The target is a DNA/RNA non-specific endonuclease/pyrophosphatase/phosphodiesterase domain-containing protein from Nymphalidae: MCAIVINDFGAVRRRALHSKATLQVYTGGVGVLALPDASSLDKELYLSVDENNNGIVPVPLYMFKVVYEPSTKSAAVFITINSSHFNSTMTDRLTFCDDICDSKQYSWLRWRSNDGTHSFCCSYEDFVKKYDVIPKLNVERLFY

We start from this 63-residue minibinder: QVLIEIELSPKFISVTVTLPNGISKEVIQPFDDDDDDVEIDIEIDIDPEKLEITIRKTKRKKQ

Backbone model:
């Protein structure tokens, strides 16, 4: 048995209400978090195992939210690296896209200022080049 | 490889979860009030091949 909890929807909901728009959010985990054990060998972590102790649900390396507004064909991807263990050199290496989170147009989200985790934001195109994990969307511009 | 799809409109939230084996479930809830300041938490429970989706709404103090 496994439980997945998704929170931090407040800002996205307020954006949808303000613009009176429908938003589609695709969310999940990608990658597998691996941390060194006592022998300095990376060990992949799992949230759950089957009756034979095989991993079922990995601890993801990244948590992502793709926000898509169909009426404007706009999207953006908000990504958290799932561990405060990594130093800034490692988080720089783990940032796989041109990070757009610092744009003044995302101030409504407060993605970085109230979050104690390492985070970055990608265009839709940059995200899907790395991970093909959601249905194909018709994206023409950045979502703000 | 669990896919979670959320449709969020002014009047409702819809959550669809699809497991890697193709099992899928959808839950739709209306918003009860025009109170715009709620937190939404979604809990998805997977019992190897059984899927439960719970949508929780709580009020939150604005900053």
């Amino acid at each position: 048995m496994c439980a997945i909890v998704i929170n931090d929807f407040g800002a996205v909901r307020r954006r949808a209400l303000h613009s009176k728009a429908t938003l589609q959010v695709y969310t999940g985990g990608v990658g597998v978090l691996a941390l060194p054990d006592a022998s300095s060998l990376d060990k992949e972590l799992y949230l759950s195992v089957d009756e034979n102790n095989n991993g079922i649900v990995p601890v993801p390396l990244y948590m992502f939210k793709v926000v898509y507004e169909p009426s404007t064909k706009s999207a953006a991807v908000f990504i958290t690296i799932n561990s405060s263990h990594f130093n800034s050199t490692m988080t720089d290496r783990l940032t796989f896209c041109d990070d757009i989170c610092d744009s003044k147009q995302y101030s409504w989200l407060r993605w970085r200022s109230n979050d104690g985790t390492h985070s970055f934001c990608c265009s839709y195109e940059d995200f899907v080049k790395k991970y093909d994990v959601i249905p194909k969307l018709n994206v023409e511009r950045l979502f703000y | 490889q669990v896919l979670i799809e959320i449709e969020l409109s002014p009047k409702f939230i819809s959550v669809t979860v699809t497991l890697p084996n193709g099992i899928s479930k959808e839950v739709i809830q209306p918003f009860d009030d025009d109170d715009d300041d709620v937190e939404i938490d979604i809990e998805i429970d997977i019992d190897p091949e059984k899927l439960e989706i719970t949508i929780r709404k709580t009020k939150r103090k604005k900053q």

The site consists of two target strands, C2 to I6 and L23 to G29, and a helical stretch carrying F9, R13 and R14. The binder's first strand pairs with the target's L23, V25 and T27, and its fourth with the target's C2, I4 and I6.

All structures and binding effects here come from prediction, not laboratory measurement. We compare each mutant with the parent, the best design so far.

## I44V+D45E

We begin on the binder's fourth strand, where I44 shares a backbone hydrogen bond with the target's I4, and D45 grazes its C2 and A3. These replacements are expected to leave affinity about the same. The contacts persist, and a backbone bond can form with either isoleucine or valine. We keep the parent.

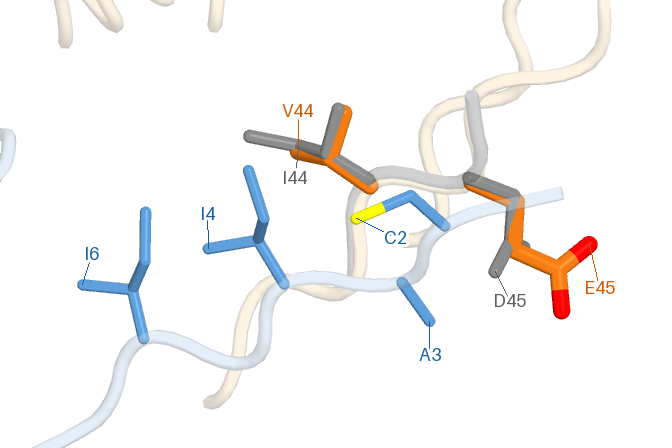
I44V+D45E beside the target's C2, A3, I4 and I6, with old side chains gray, new ones orange and target residues blue. These views use one predicted model apiece and draw its polar contacts as dashes; the text counts only contacts that most of the models share.

## I4Y+S9Q

On the binder's first strand, I4 rests against the target's I6 and T27, pairing with T27's backbone, while S9 meets its T22. Expected affinity drops sharply, and the mutant cannot be placed reliably. Tyrosine may be too bulky here, though glutamine could also contribute.

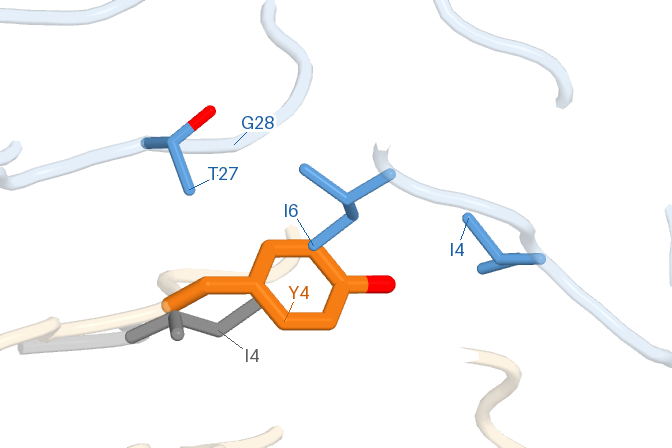
I4Y with the target's I4, I6, T27 and G28.

## E7T

The binder's E7 lies against the target's T22. With threonine, we expect essentially unchanged affinity. The shorter side chain only brushes the target's T22, L23 and Q24, suggesting that the original contact contributes little. E7 stays.

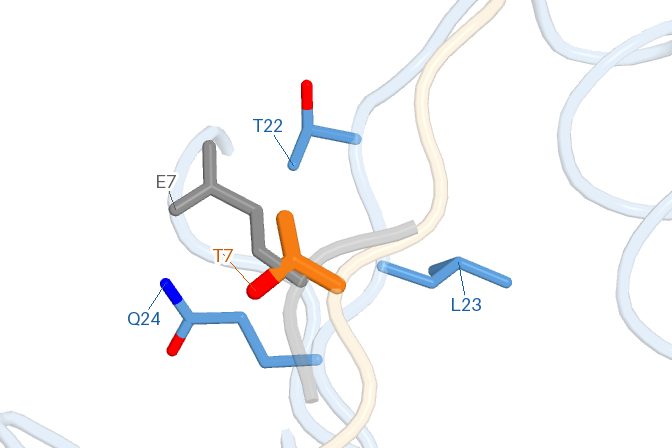
E7T near the target's T22, L23 and Q24.

## I42E

The binder's I42 touches the target's I6 and F9 and pairs with the backbone of that I6. Glutamate is expected to make little difference to affinity. Yet the pose shifts: E42 forms a salt bridge with the target's R13, and the fourth strand changes pairing partners. The charge attraction may offset the lost hydrophobic contact. We retain I42.

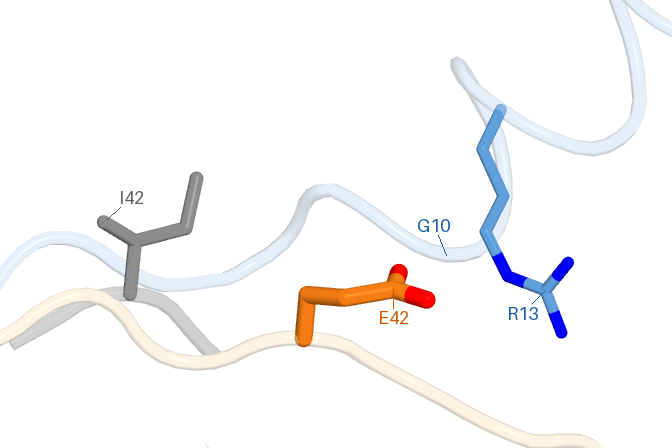
I42E near the target's G10 and R13, with the old binder overlaid on the new pose.

## I6F+E39Y

The binder's I6 contacts the target's F9 and pairs with its V25, while E39 skims its G10. This mutant is expected to reduce affinity greatly. No dependable pose emerges, so crowding by either new ring is only a guess.

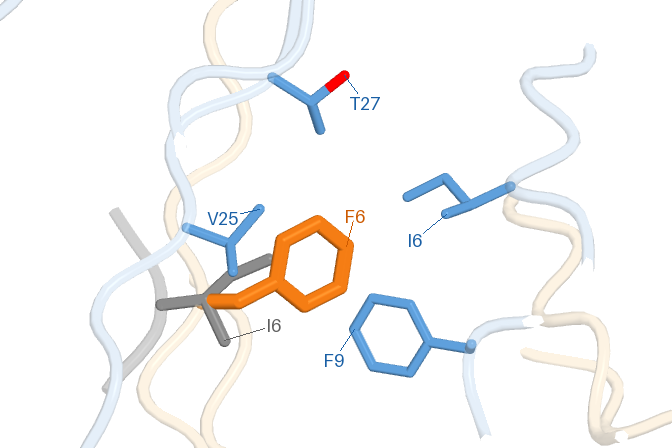
I6F among the target's I6, F9, V25 and T27.

## L8I+P10E

The binder's L8 leans on the target's V12 and R13 and pairs with its L23. P10, in the following loop, touches the target's K20. Together, the replacements are expected to enhance affinity.

I8 adds contact with the target's F9, while E10 meets its L17 and bonds through the backbone to its R13. The binder's V38 and I40 gain backbone bonds to the target's R14 and F9, respectively. Removing proline may let the loop settle against the helix, but we cannot separate the two effects. This becomes the parent.

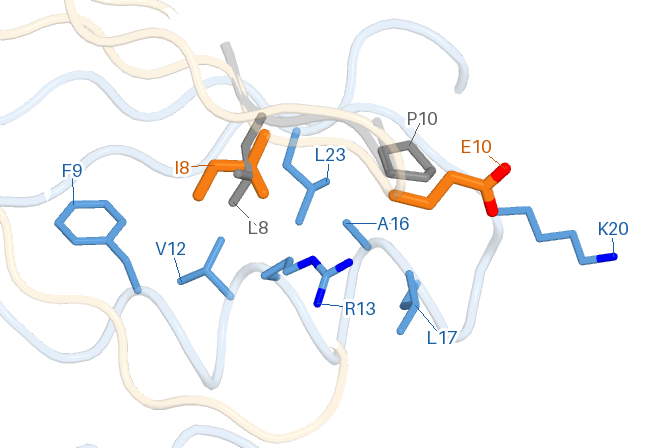
L8I+P10E with the target's F9, V12, R13, L17, K20 and L23.

## S9N

Next door, the binder's S9 sits against the target's T22. Asparagine here is expected to enhance affinity. It keeps that contact and adds a hydrogen bond to T22, probably because its amide reaches farther than serine's hydroxyl. We carry N9 forward.

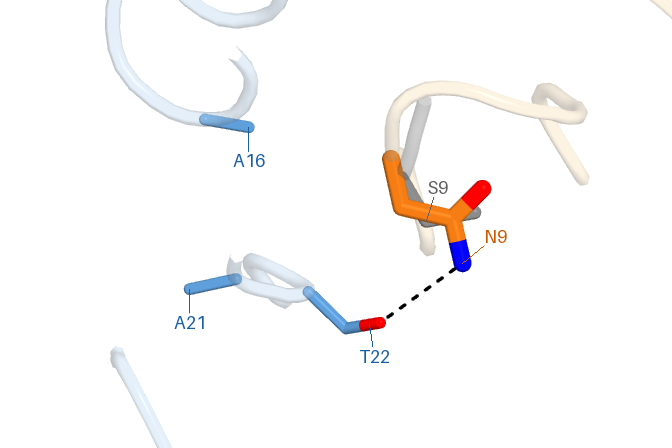
S9N beside the target's A16, A21 and T22.

## I6W+F31Y

In this parent, the binder's I6 touches the target's F9 and V25, and F31 lies against its R13. The pair is expected to reduce affinity. Both new residues keep those contacts, but the binder's I4 loses its packing against the target's I4 and T27. Tryptophan's bulk may disturb the strand, although tyrosine's part is unknown.

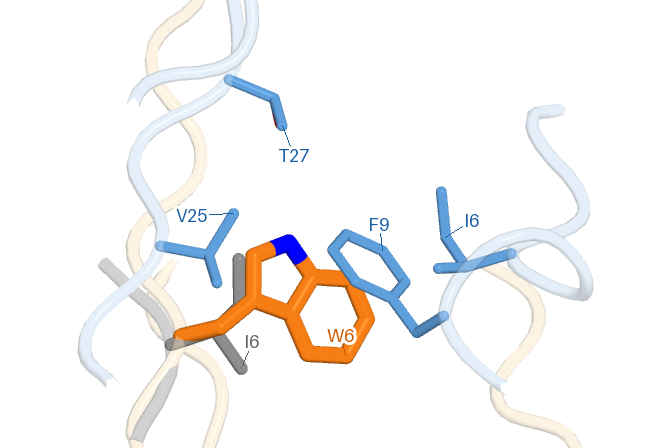
I6W among the target's I6, F9, V25 and T27.

## E7R+N9R

The binder's E7 now hydrogen-bonds to the target's Q24, and N9 to its T22. We expect two arginines here to reduce affinity severely. Both bonds disappear, as does a salt bridge from the binder's D36 to the target's R13. Added positive charge plausibly suits this arginine-bearing site poorly.

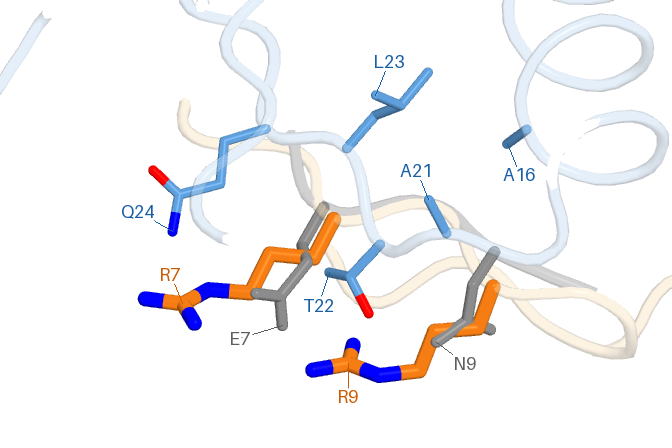
E7R+N9R facing the target's T22, L23 and Q24.

## I6T+D35E

We return to the binder's I6, against the target's F9 and V25, together with D35, whose backbone bonds to the target's R13. The replacements are expected to enhance affinity.

T6 keeps the F9 contact and the pairing with V25, E35 keeps its bond, and the binder's N9 gains a backbone bond to R13. Threonine is compact and beta-branched, which suits strands, and glutamate preserves the negative charge. Either could be responsible, and both enter the parent.

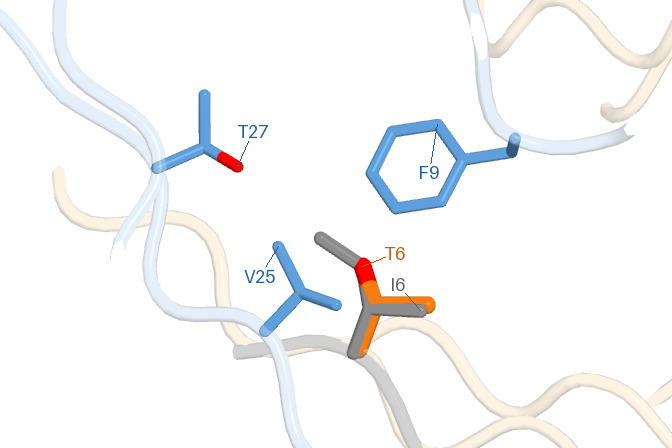
I6T beside the target's F9, V25 and T27.

## E43G

The binder's E43 makes only glancing contact with the target's I4 and V5. With glycine, expected affinity falls. G43 still grazes the target's I4, but the binder's N9 and E10 lose their bonds to its R13. Glycine's flexibility may loosen the fourth strand, with effects farther away.

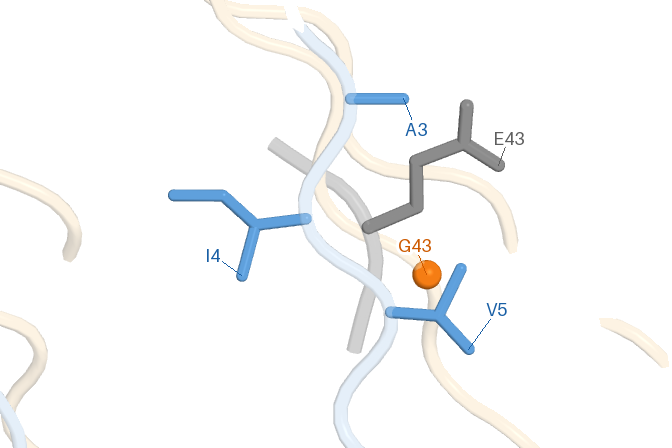
E43G near the target's A3, I4 and V5.

## L51N+K62P

Neither L51, on the binder's fifth strand, nor K62, near its end, touches the target consistently. The mutant is expected to reduce affinity substantially. The new residues also stay clear, yet the binder's E7, N9 and E10 lose hydrogen bonds to the target. Direct contacts cannot explain this; perhaps the binder's fold is disturbed.

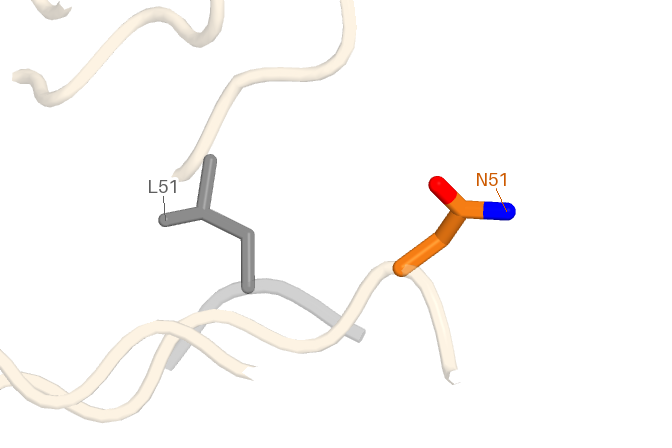
L51N, with the old binder overlaid on the new pose and no target residue close enough to draw.

## L3K+E35R

The binder's L3 brushes the target's T27 and V133 to P135, and E35 bonds through its backbone to the target's R13. A large reduction in affinity is expected. K3 finds no lasting contact. R35 keeps the backbone bond, but the binder's D36 loses its salt bridge to R13. Charge repulsion is a likely contributor, though neither replacement is tested alone.

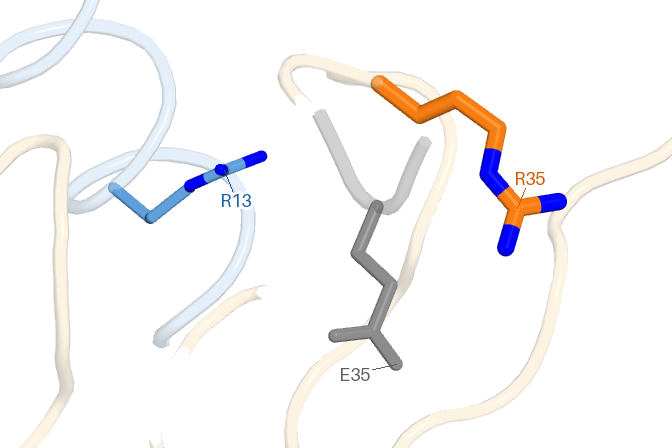
E35R beside the target's R13.

## E10A+F31L

Both binder residues engage the target's R13, E10 by a backbone bond and F31 by packing. E10 also touches the target's L17. These replacements are expected to reduce affinity. L31 still meets R13, but A10 loses the bond and hardly reaches L17. Losing either the acid or the ring may unsettle the loops around this arginine.

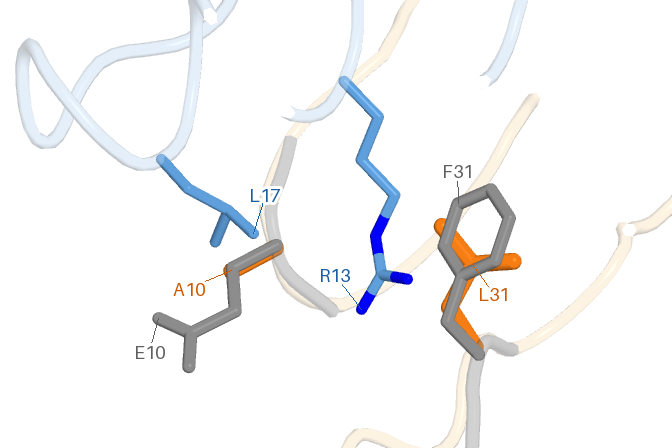
E10A+F31L with the target's R13 and L17.

## D45E

The binder's D45, at the fringe of the target's C2 and A3, now changes alone. This time the replacement is expected to reduce affinity. E45 skims the target's A3 and I4, while the binder's E7, N9 and E10 lose hydrogen bonds. Local contacts offer no clear reason, and the earlier neutral result involved both I44V and a different parent.

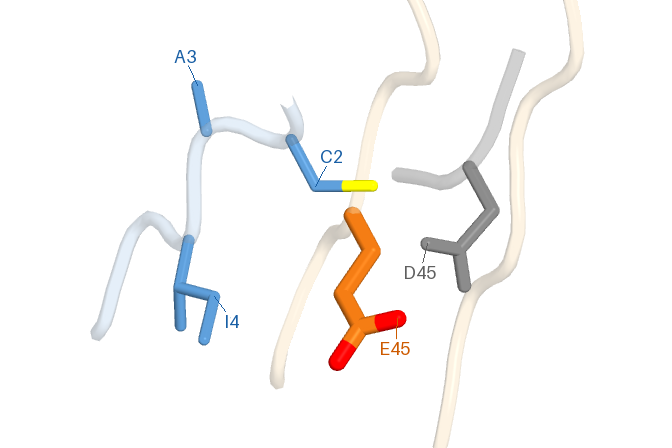
D45E near the target's C2, A3 and I4.

## L3I

The binder's L3 lightly touches the target's T27 and V133 to P135. Expected affinity holds about level with isoleucine. I3 nestles against the target's Y26 and F64, apparently trading one hydrophobic contact for another. L3 stays.

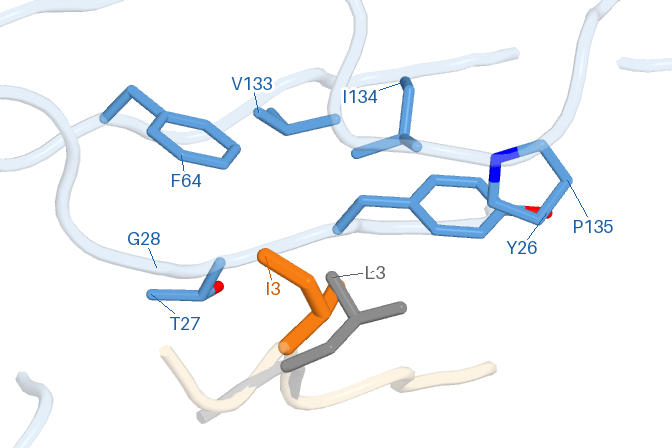
L3I with the target's Y26, T27, F64 and V133 to P135.

## I42F

The binder's I42 contacts the target's F9 and pairs with its I6. Phenylalanine is expected to reduce affinity. F42 still touches F9, but the backbone pairing is lost, along with bonds from the binder's N9 and E10 to the target's R13. The ring may be too large to sit here without displacing the strand.

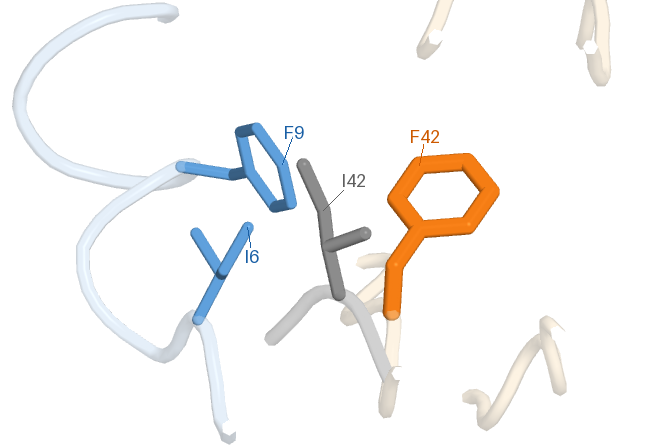
I42F beside the target's I6 and F9.

## What this target wants

The best design carries I6T+L8I+S9N+P10E+D35E and is expected to bind far more strongly than the starting one: QVLIETEINEKFISVTVTLPNGISKEVIQPFDDDEDDVEIDIEIDIDPEKLEITIRKTKRKKQ

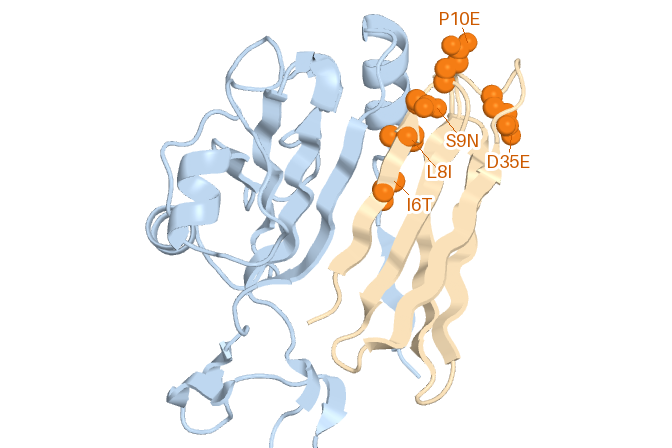
The final complex, with the target pale blue, the binder pale orange and side chains that differ from the start as orange spheres.

The predictions favor two paired binder strands, with positions 4, 6 and 8 on one side and 40, 42, 44 and 46 on the other. Compact, beta-branched side chains suit them: threonine at 6 and isoleucine at the rest. Asparagine at 9, supported by a single replacement, supplies a hydrogen bond to the target's T22.

Around the target's R13, the predictions favor an acidic neighborhood, with the binder's E10 and E35 bonding through their backbones, D36 forming a salt bridge and F31 lying alongside. The binder's positions 3 and 7 look more tolerant, accepting isoleucine and threonine.

They argue against phenylalanine at binder position 42, glycine at 43 and, in this design, glutamate at 45. From paired replacements, and so less certainly, they also argue against aromatic rings at 4 and 6, added positive charge along the first strand or at 35, and disturbing the binder's own framework away from the interface.